Client: The target is a HEPN domain-containing protein from Morganellaceae: MSILPREYLDSAKEMIDQNADEIVFRNCISRSYYGLYHSICAFLKHCPPTTHEGVITYLMSPSERKKENIDQMLLISLGAVLKQQKIKRHRADYDLLADVDFNDADTSILASEKIIDKMSSNQSKSNLQPSL

The starting nanobody, numbered sequentially like the target, is: QVQLAESGGGLVQAGGSLRLSCAASGRSFIIESLGWFRQAPGKERDFVAGIDYDLNKIYYADSVKGRFTITRDNYKNTLYLQMDSLKPEDTAVYYCKGLFLDLDTRRFYYVWGQGTLVTVSS

Co-folded model of the target and the binder:
């Protein structure tokens, strides 16, 4: 059975609890990141298979963004959010001495969900102006 | 639904300045982003500069960095584009585009302005 990218985020939302142990907060950050990452990869039509950093580099490149028939501000914002959440995920997954709390996890879930919702609600072809 | 109104376009000599305004009006919305795009004759509509209100970050196309400046007036829901050191290559119709959250439906949507012509003569 296959899953949709959003299911990673949905799992994080189901797990999060103010009274949970730190490992749950770390897992929520990690799952919300992968929900975001895979949603972005599915949203992009012309990004070749690459690394996580490669997707960020793609979104930060004006010439690569022009290949997508997608709002340029949205693509820039996706790159910015993905980069921020990748840093938080790395801390949650690898920094065993960090203090990761509910607020860290909740903000990661909220940021990932909001930008995923922007992707889902917005089609570049729903703009009033035609592309070239 | 939100309406975007651009103003401030016109004819200017190379090296001159213009200030564009984009005012958002309507009911039951939150501004998620506002940005400026431009379209020269026969060209694609290209991103110029904009602000992501959610991230509180301003972005500029490489071709305008150092010459153009975004500012905003949150009371008037207005985005400004100060264009300095204008070049003939800046000649285009400038469009404002916004991403909004509809507070009644909870859906995101885009709105384009009608455009304002900027002509830079050498």
């Amino acid at each position: 059975m296959s899953i949709l990218p959003r299911e990673y985020l949905d799992s994080a939302k189901e797990m999060i609890d103010q009274n949970a142990d730190e490992i749950v907060f770390r897992n929520c950050i990690s799952r919300s990141y992968y929900g975001l990452y895979h949603s972005i990869c599915a949203f992009l039509k012309h990004c070749p298979p690459t690394t996580h950093e490669g997707v960020i580099t793609y979104l930060m490149s004006p010439s690569e963004r022009k290949k997508e028939n997608i709002d340029q501000m949205l693509l820039i914002s996706l790159g910015a959010v993905l980069k921020q959440q990748k840093i938080k995920r790395h801390r949650a997954d690898y920094d065993l001495l960090a203090d990761v709390d509910f607020n860290d996890a909740d903000t990661s879930i909220l940021a990932s969900e909001k930008i995923i919702d922007k992707m889902s609600s917005n089609q570049s072809k729903s703009n009033l102006q035609p592309s070239l | 639904q939100v309406q975007l109104a651009e103003s401030g376009g016109g004819l200017v000599q190379a090296g001159g300045s213009l200030r564009l305004s984009c005012a958002a009006s309507g009911r039951s919305f939150i501004i998620e982003s506002l940005g400026w795009f431009r379209q020269a004759p026969g060209k694609e509509r290209d991103f110029v500069a904009g602000i992501d209100y959610d991230l509180n970050k301003i972005y500029y196309a490489d071709s305008v960095k150092g010459r153009f400046t975004i500012t905003r007036d949150n009371y008037k829901n207005t985005l400004y584009l100060q264009m300095d050191s204008l070049k003939p290559e800046d000649t285009a119709v400038y469009y404002c585009k916004g991403l909004f959250l509809d507070l009644d439906t909870r859906r995101f949507y885009y709105v384009w302005g009608q455009g304002t012509l900027v002509t830079v003569s050498s």

Consultant: Every structure here, and every gain, loss or tie in binding, is computed rather than measured.

Client: Binder F108, in CDR3, lies against target K114, D117, K118 and S121. What does F108T do to predicted affinity?

Consultant: Reduces it sharply, leaving no reliable binding pose. Threonine is probably too small and polar to cover that stretch of helix.

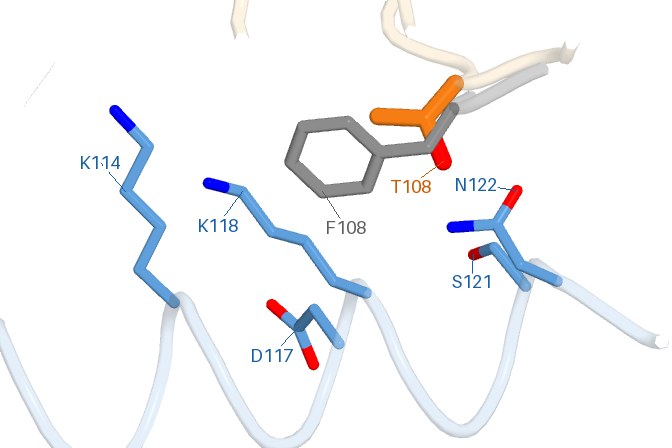
F108T overlaid on the reference pose near target K114, D117, K118 and S121, with the old side chain gray, the new orange and the target blue. These views use one predicted model apiece and draw its polar contacts as dashes; the text goes by what most predictions agree on, which may be fewer bonds.

Client: Binder S33 in CDR1 and I51 in CDR2 both graze target M73. Does S33T with I51V strengthen, weaken or preserve binding?

Consultant: Strengthens it, by this prediction, and the candidate becomes the reference. T33 packs against M73, V51 still grazes it, and binder L55 loses target S77. Threonine's extra methyl may suit the greasy methionine, but neither mutation is tested alone.

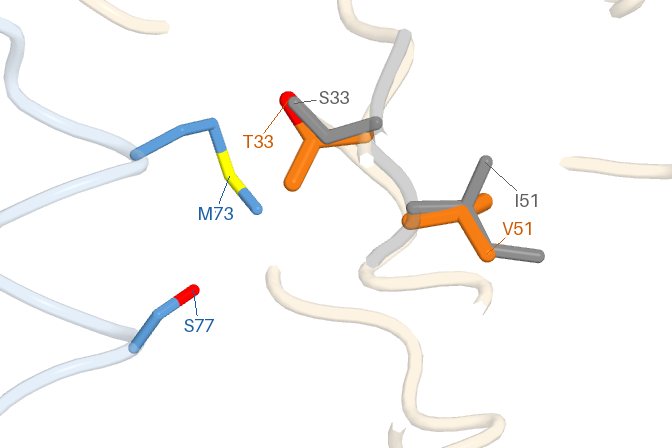
S33T and I51V with target M73 and S77.

Client: Binder D54, in CDR2, forms a salt bridge with target K114, and F108 now covers K114, D117 and K118. Sort D54N with F108I: stronger binder, weaker binder or no change.

Consultant: A much weaker binder in the model, with no dependable pose. A charge and an aromatic ring disappear together, so either could be responsible.

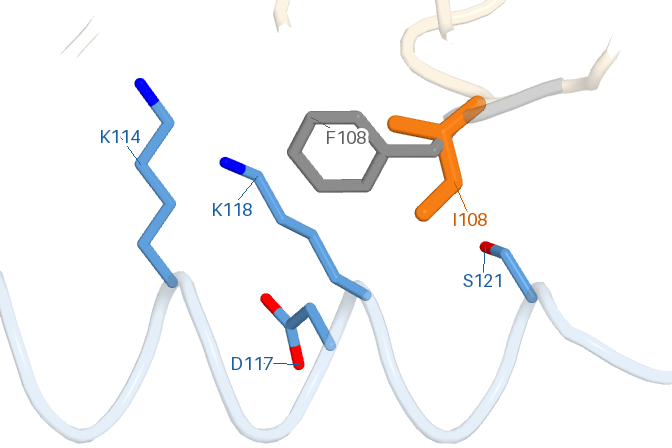
F108I overlaid on the reference pose near target K114, D117, K118 and S121.

Client: Binder L101, in CDR3, has no lasting target contact. How does L101R affect affinity?

Consultant: The prediction leaves it about the same, so the reference stays. Arginine finds no steady partner either, which probably explains the tolerance.

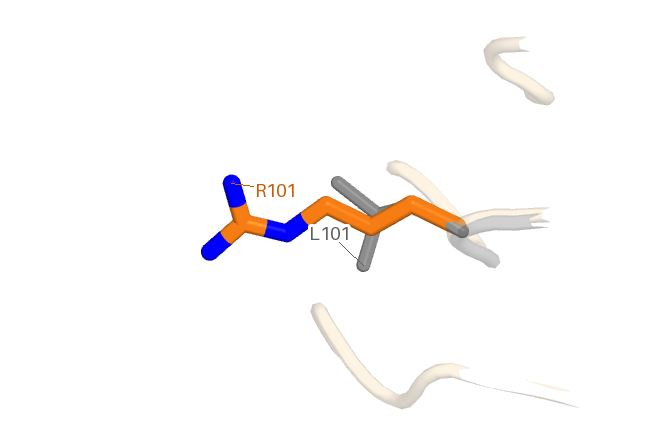
L101R, with no target residue close enough to draw.

Client: Binder L99, in CDR3, rests against target K118. What is your estimate for L99P?

Consultant: It greatly weakens predicted binding, and no convincing pose emerges. Proline may both give up the packing against lysine's hydrocarbon stem and distort the loop.

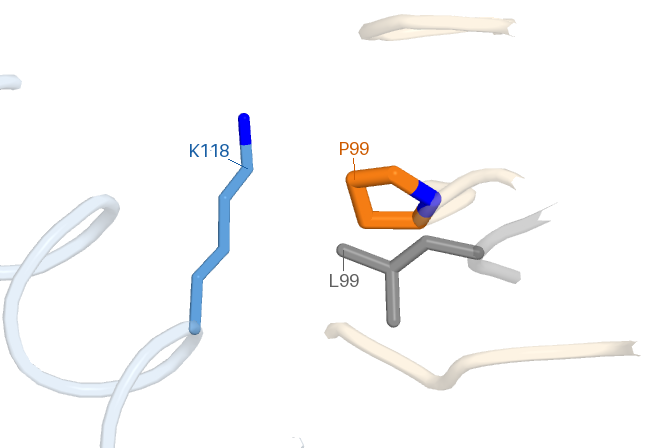
L99P with target K118.

Client: In CDR3, Y109 brushes target S126, while Y110 packs against target D71, N122 and N127 and makes a backbone hydrogen bond with S126. Which bin takes Y109T with Y110T?

Consultant: Much weaker, as modelled, without a trustworthy pose. Losing both rings probably removes considerable packing, though their shares cannot be separated.

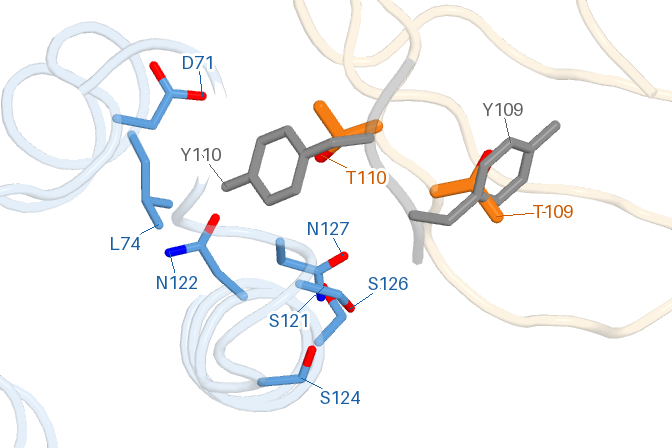
Y109T and Y110T with target D71, N122, S126 and N127.

Client: Binder R107, in CDR3, makes no consistent target contact. What does R107K do?

Consultant: It leaves computed affinity essentially alone and is not kept. Lysine retains the charge and likewise engages nothing steadily.

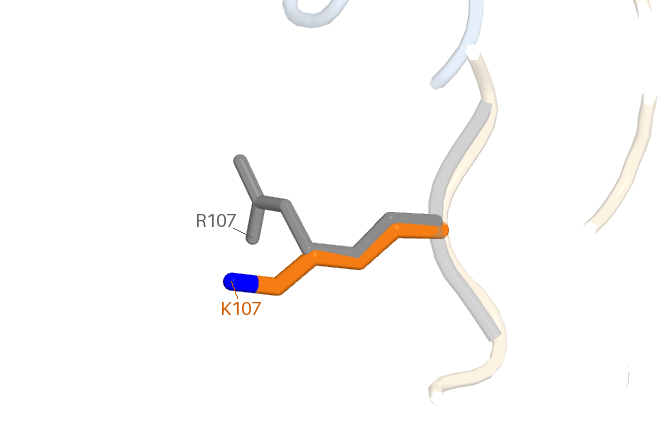
R107K, with no target residue near enough to show.

Client: Does Y110W, replacing the ring against target D71, N122 and N127, strengthen, weaken or preserve binding?

Consultant: Roughly preserves it, by this estimate, so Y110 stays. Tryptophan keeps D71, N127 and the S126 backbone bond, trades N122 for L74 and S121, and hydrogen-bonds to S121. The site seems to accommodate a larger ring without rewarding it.

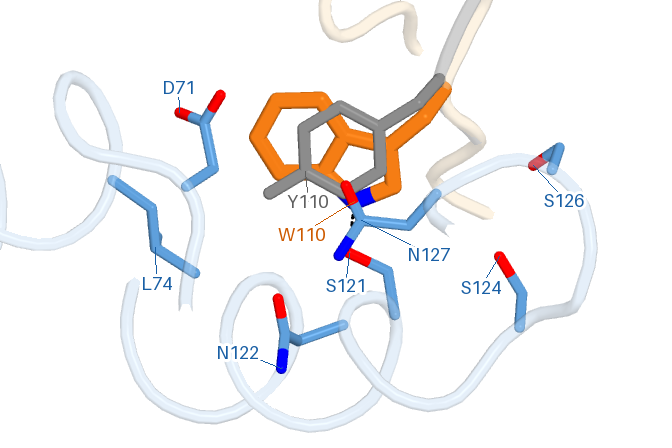
Y110W with target D71, L74, S121, N122 and N127.

Client: Where does F108W fall, given F108's packing against target K114, D117 and K118?

Consultant: Among the weaker predicted binders. Tryptophan keeps those contacts and adds S121, but binder L99 loses target K118. The larger ring may disturb nearby packing.

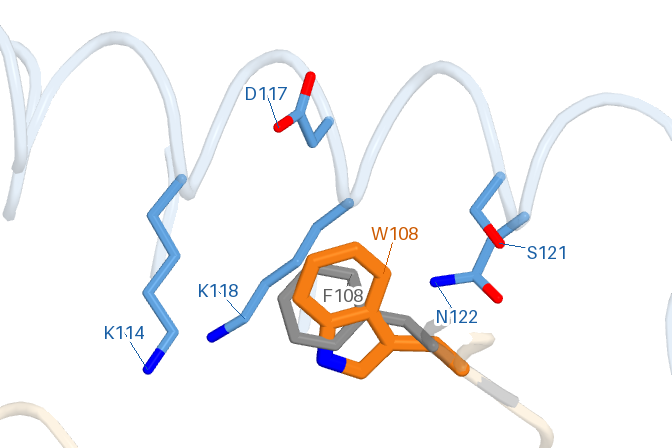
F108W with target K114, D117, K118 and S121.

Client: Binder Y109 only skims target S126. What does Y109I do to affinity?

Consultant: Reduces it, in the prediction. Isoleucine has no stable target contact. So faint a lost touch hardly explains the drop; tyrosine may help shape CDR3.

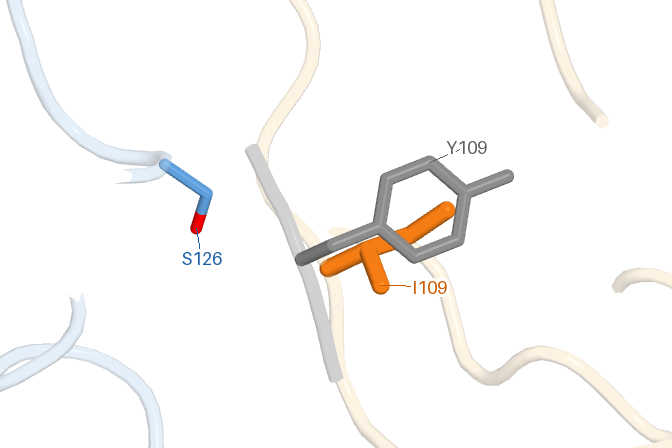
Y109I with target S126.

Client: Y110's packing partners include the target's acidic D71. What do you expect from Y110R?

Consultant: Much weaker modelled binding. Arginine forms a salt bridge with D71, hydrogen-bonds to the S121 backbone and packs against N122. However, binder K97 loses its hydrogen bond to target N127, and binder W112 loses target Q129. An ion pair apparently cannot replace the ring.

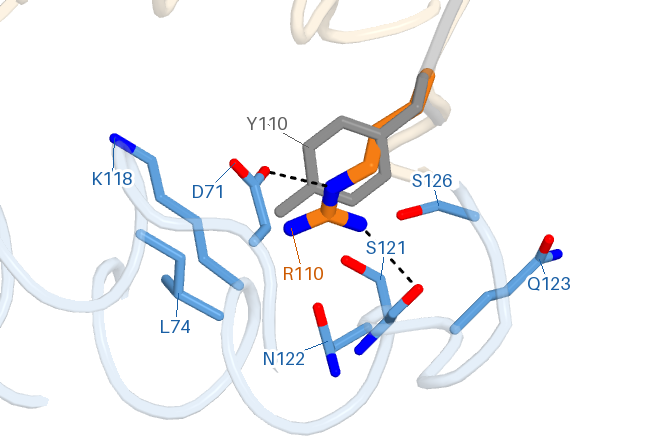
Y110R with target D71, S121 and N122.

Client: Sort Y110F, which removes the hydroxyl from that ring beside target D71, N122 and N127.

Consultant: A stronger predicted binder, and the new reference. Phenylalanine keeps D71, N127 and the S126 backbone bond, exchanging N122 for L74 and S121. A nonpolar ring may settle better against the leucine. Tryptophan reaches the same residues without a gain, perhaps because of its bulk.

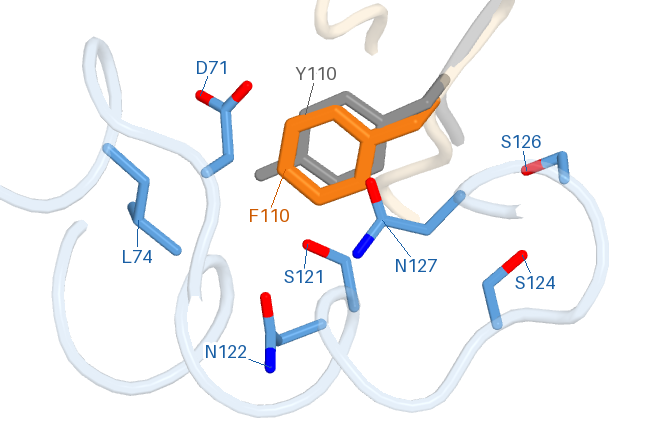
Y110F with target D71, L74, S121, S126 and N127.

Client: Binder L55, in CDR2, touches target V81. How does L55P change affinity?

Consultant: Predicted affinity falls steeply, and the pose becomes uncertain. Proline probably sacrifices a hydrophobic contact and constrains the loop carrying binder D52 and D54.

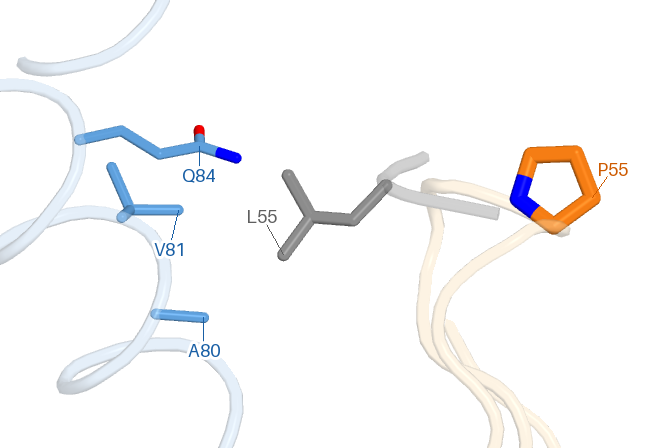
L55P overlaid on the reference pose near target A80, V81 and Q84.

Client: F108 still covers target K114, D117 and K118. Does F108I alone strengthen, weaken or preserve binding?

Consultant: Weakens it greatly, by this estimate, with no credible pose. Branched isoleucine probably cannot mimic a flat ring. This could account for the earlier result with D54N, whose own effect remains unknown.

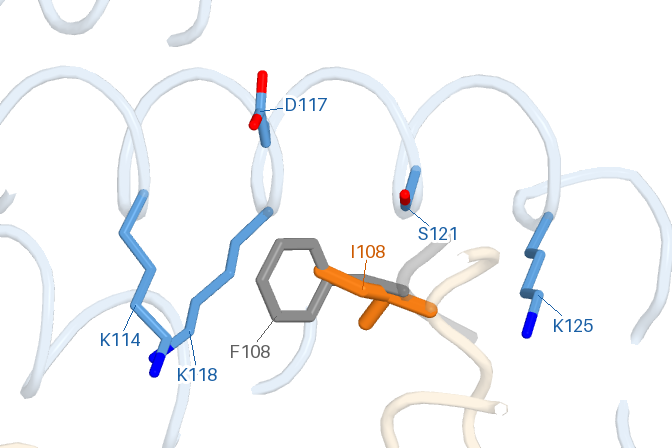
F108I with target K114, D117, K118 and S121.

Client: And which bin takes F108L, against those same target residues?

Consultant: Much weaker, as computed. Leucine touches D117, K118 and S121 but misses K114. Binder K97 also loses packing against target D71, F110 loses L74, and W112 loses its bond to the L128 backbone. Hydrophobicity alone seems insufficient here.

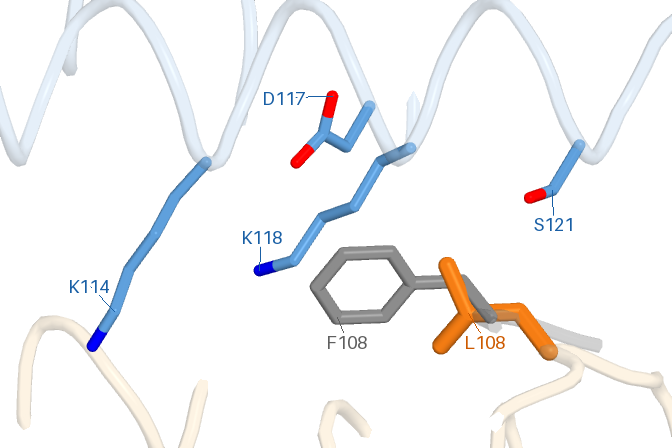
F108L with target K114, D117, K118 and S121.

Client: Binder Y59, in CDR2, lies on target M73 and I76, and F110 on D71, L74, S121 and N127. What does Y59E with F110I do?

Consultant: It cuts predicted affinity heavily. E59 keeps I76 and pairs with target R65 but loses M73, while I110 merely brushes target N122 and K125. Binder L55 regains target S77, but K97 and W112 lose hydrogen bonds to the target's tail. Either missing ring could be the cause.

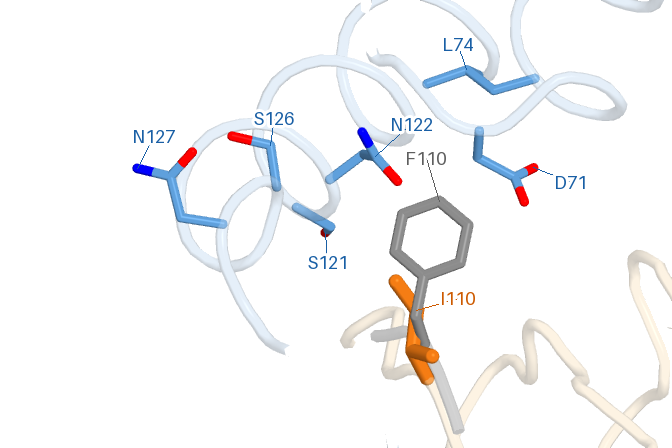
F110I with target D71, L74, S121, N122 and N127.

Client: Binder K97, in CDR3, packs against target D71, forms a salt bridge with it and hydrogen-bonds to N127. What is your estimate for K97L?

Consultant: Far weaker predicted binding, with no reliable pose. Leucine can make neither polar interaction, which likely explains it.

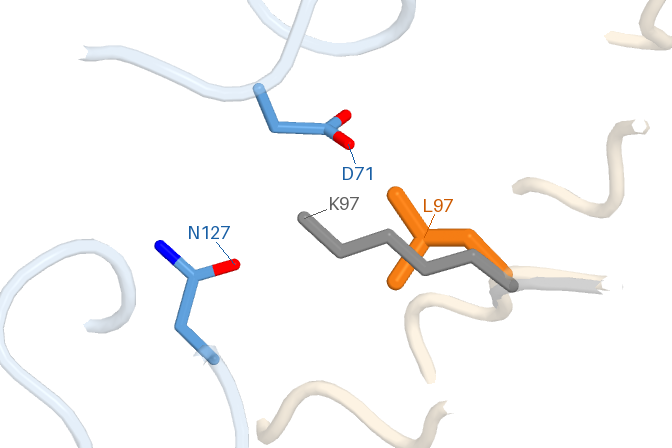
K97L overlaid on the reference pose near target D71 and N127.

Client: Which design comes out best?

Consultant: The one carrying S33T, I51V and Y110F, with a confidently modelled interface and far better predicted binding than the start: QVQLAESGGGLVQAGGSLRLSCAASGRSFIIETLGWFRQAPGKERDFVAGVDYDLNKIYYADSVKGRFTITRDNYKNTLYLQMDSLKPEDTAVYYCKGLFLDLDTRRFYFVWGQGTLVTVSS

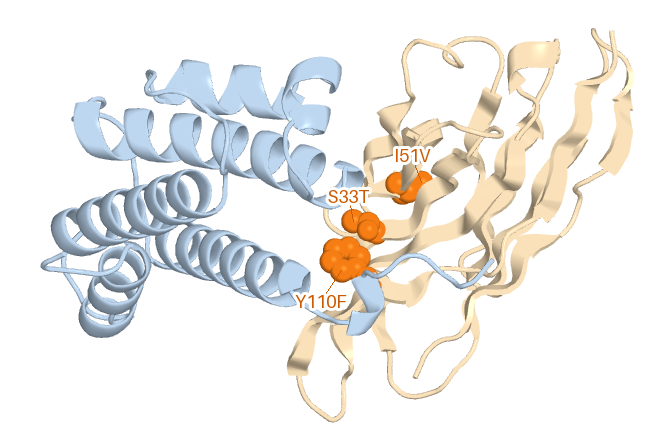
The final complex, with the target pale blue, the binder pale orange and the changed side chains as orange spheres.

Client: So what does this target want from a binder?

Consultant: The predictions favor phenylalanine at two CDR3 positions: 108, across target K114, D117 and K118, and 110, against D71, L74, S121 and N127. They also favor lysine at 97 for target D71 and N127, leucines at 55 and 99 for V81 and K118, and tyrosine at 109.

Other modelled contacts are not tested individually. Binder T33, F47 and Y59 cover the hydrophobic patch around target M73 and I76, acidic E32 and D54 pair with the target lysines, D52 hydrogen-bonds to S77, and W112 holds the tail from N127 to P130.

Binder positions 101 and 107 tolerate the mutations tried. The predictions argue against proline at 55 or 99, leucine at 97, a smaller or larger side chain at 108, and trading the ring at 110 for a positive charge.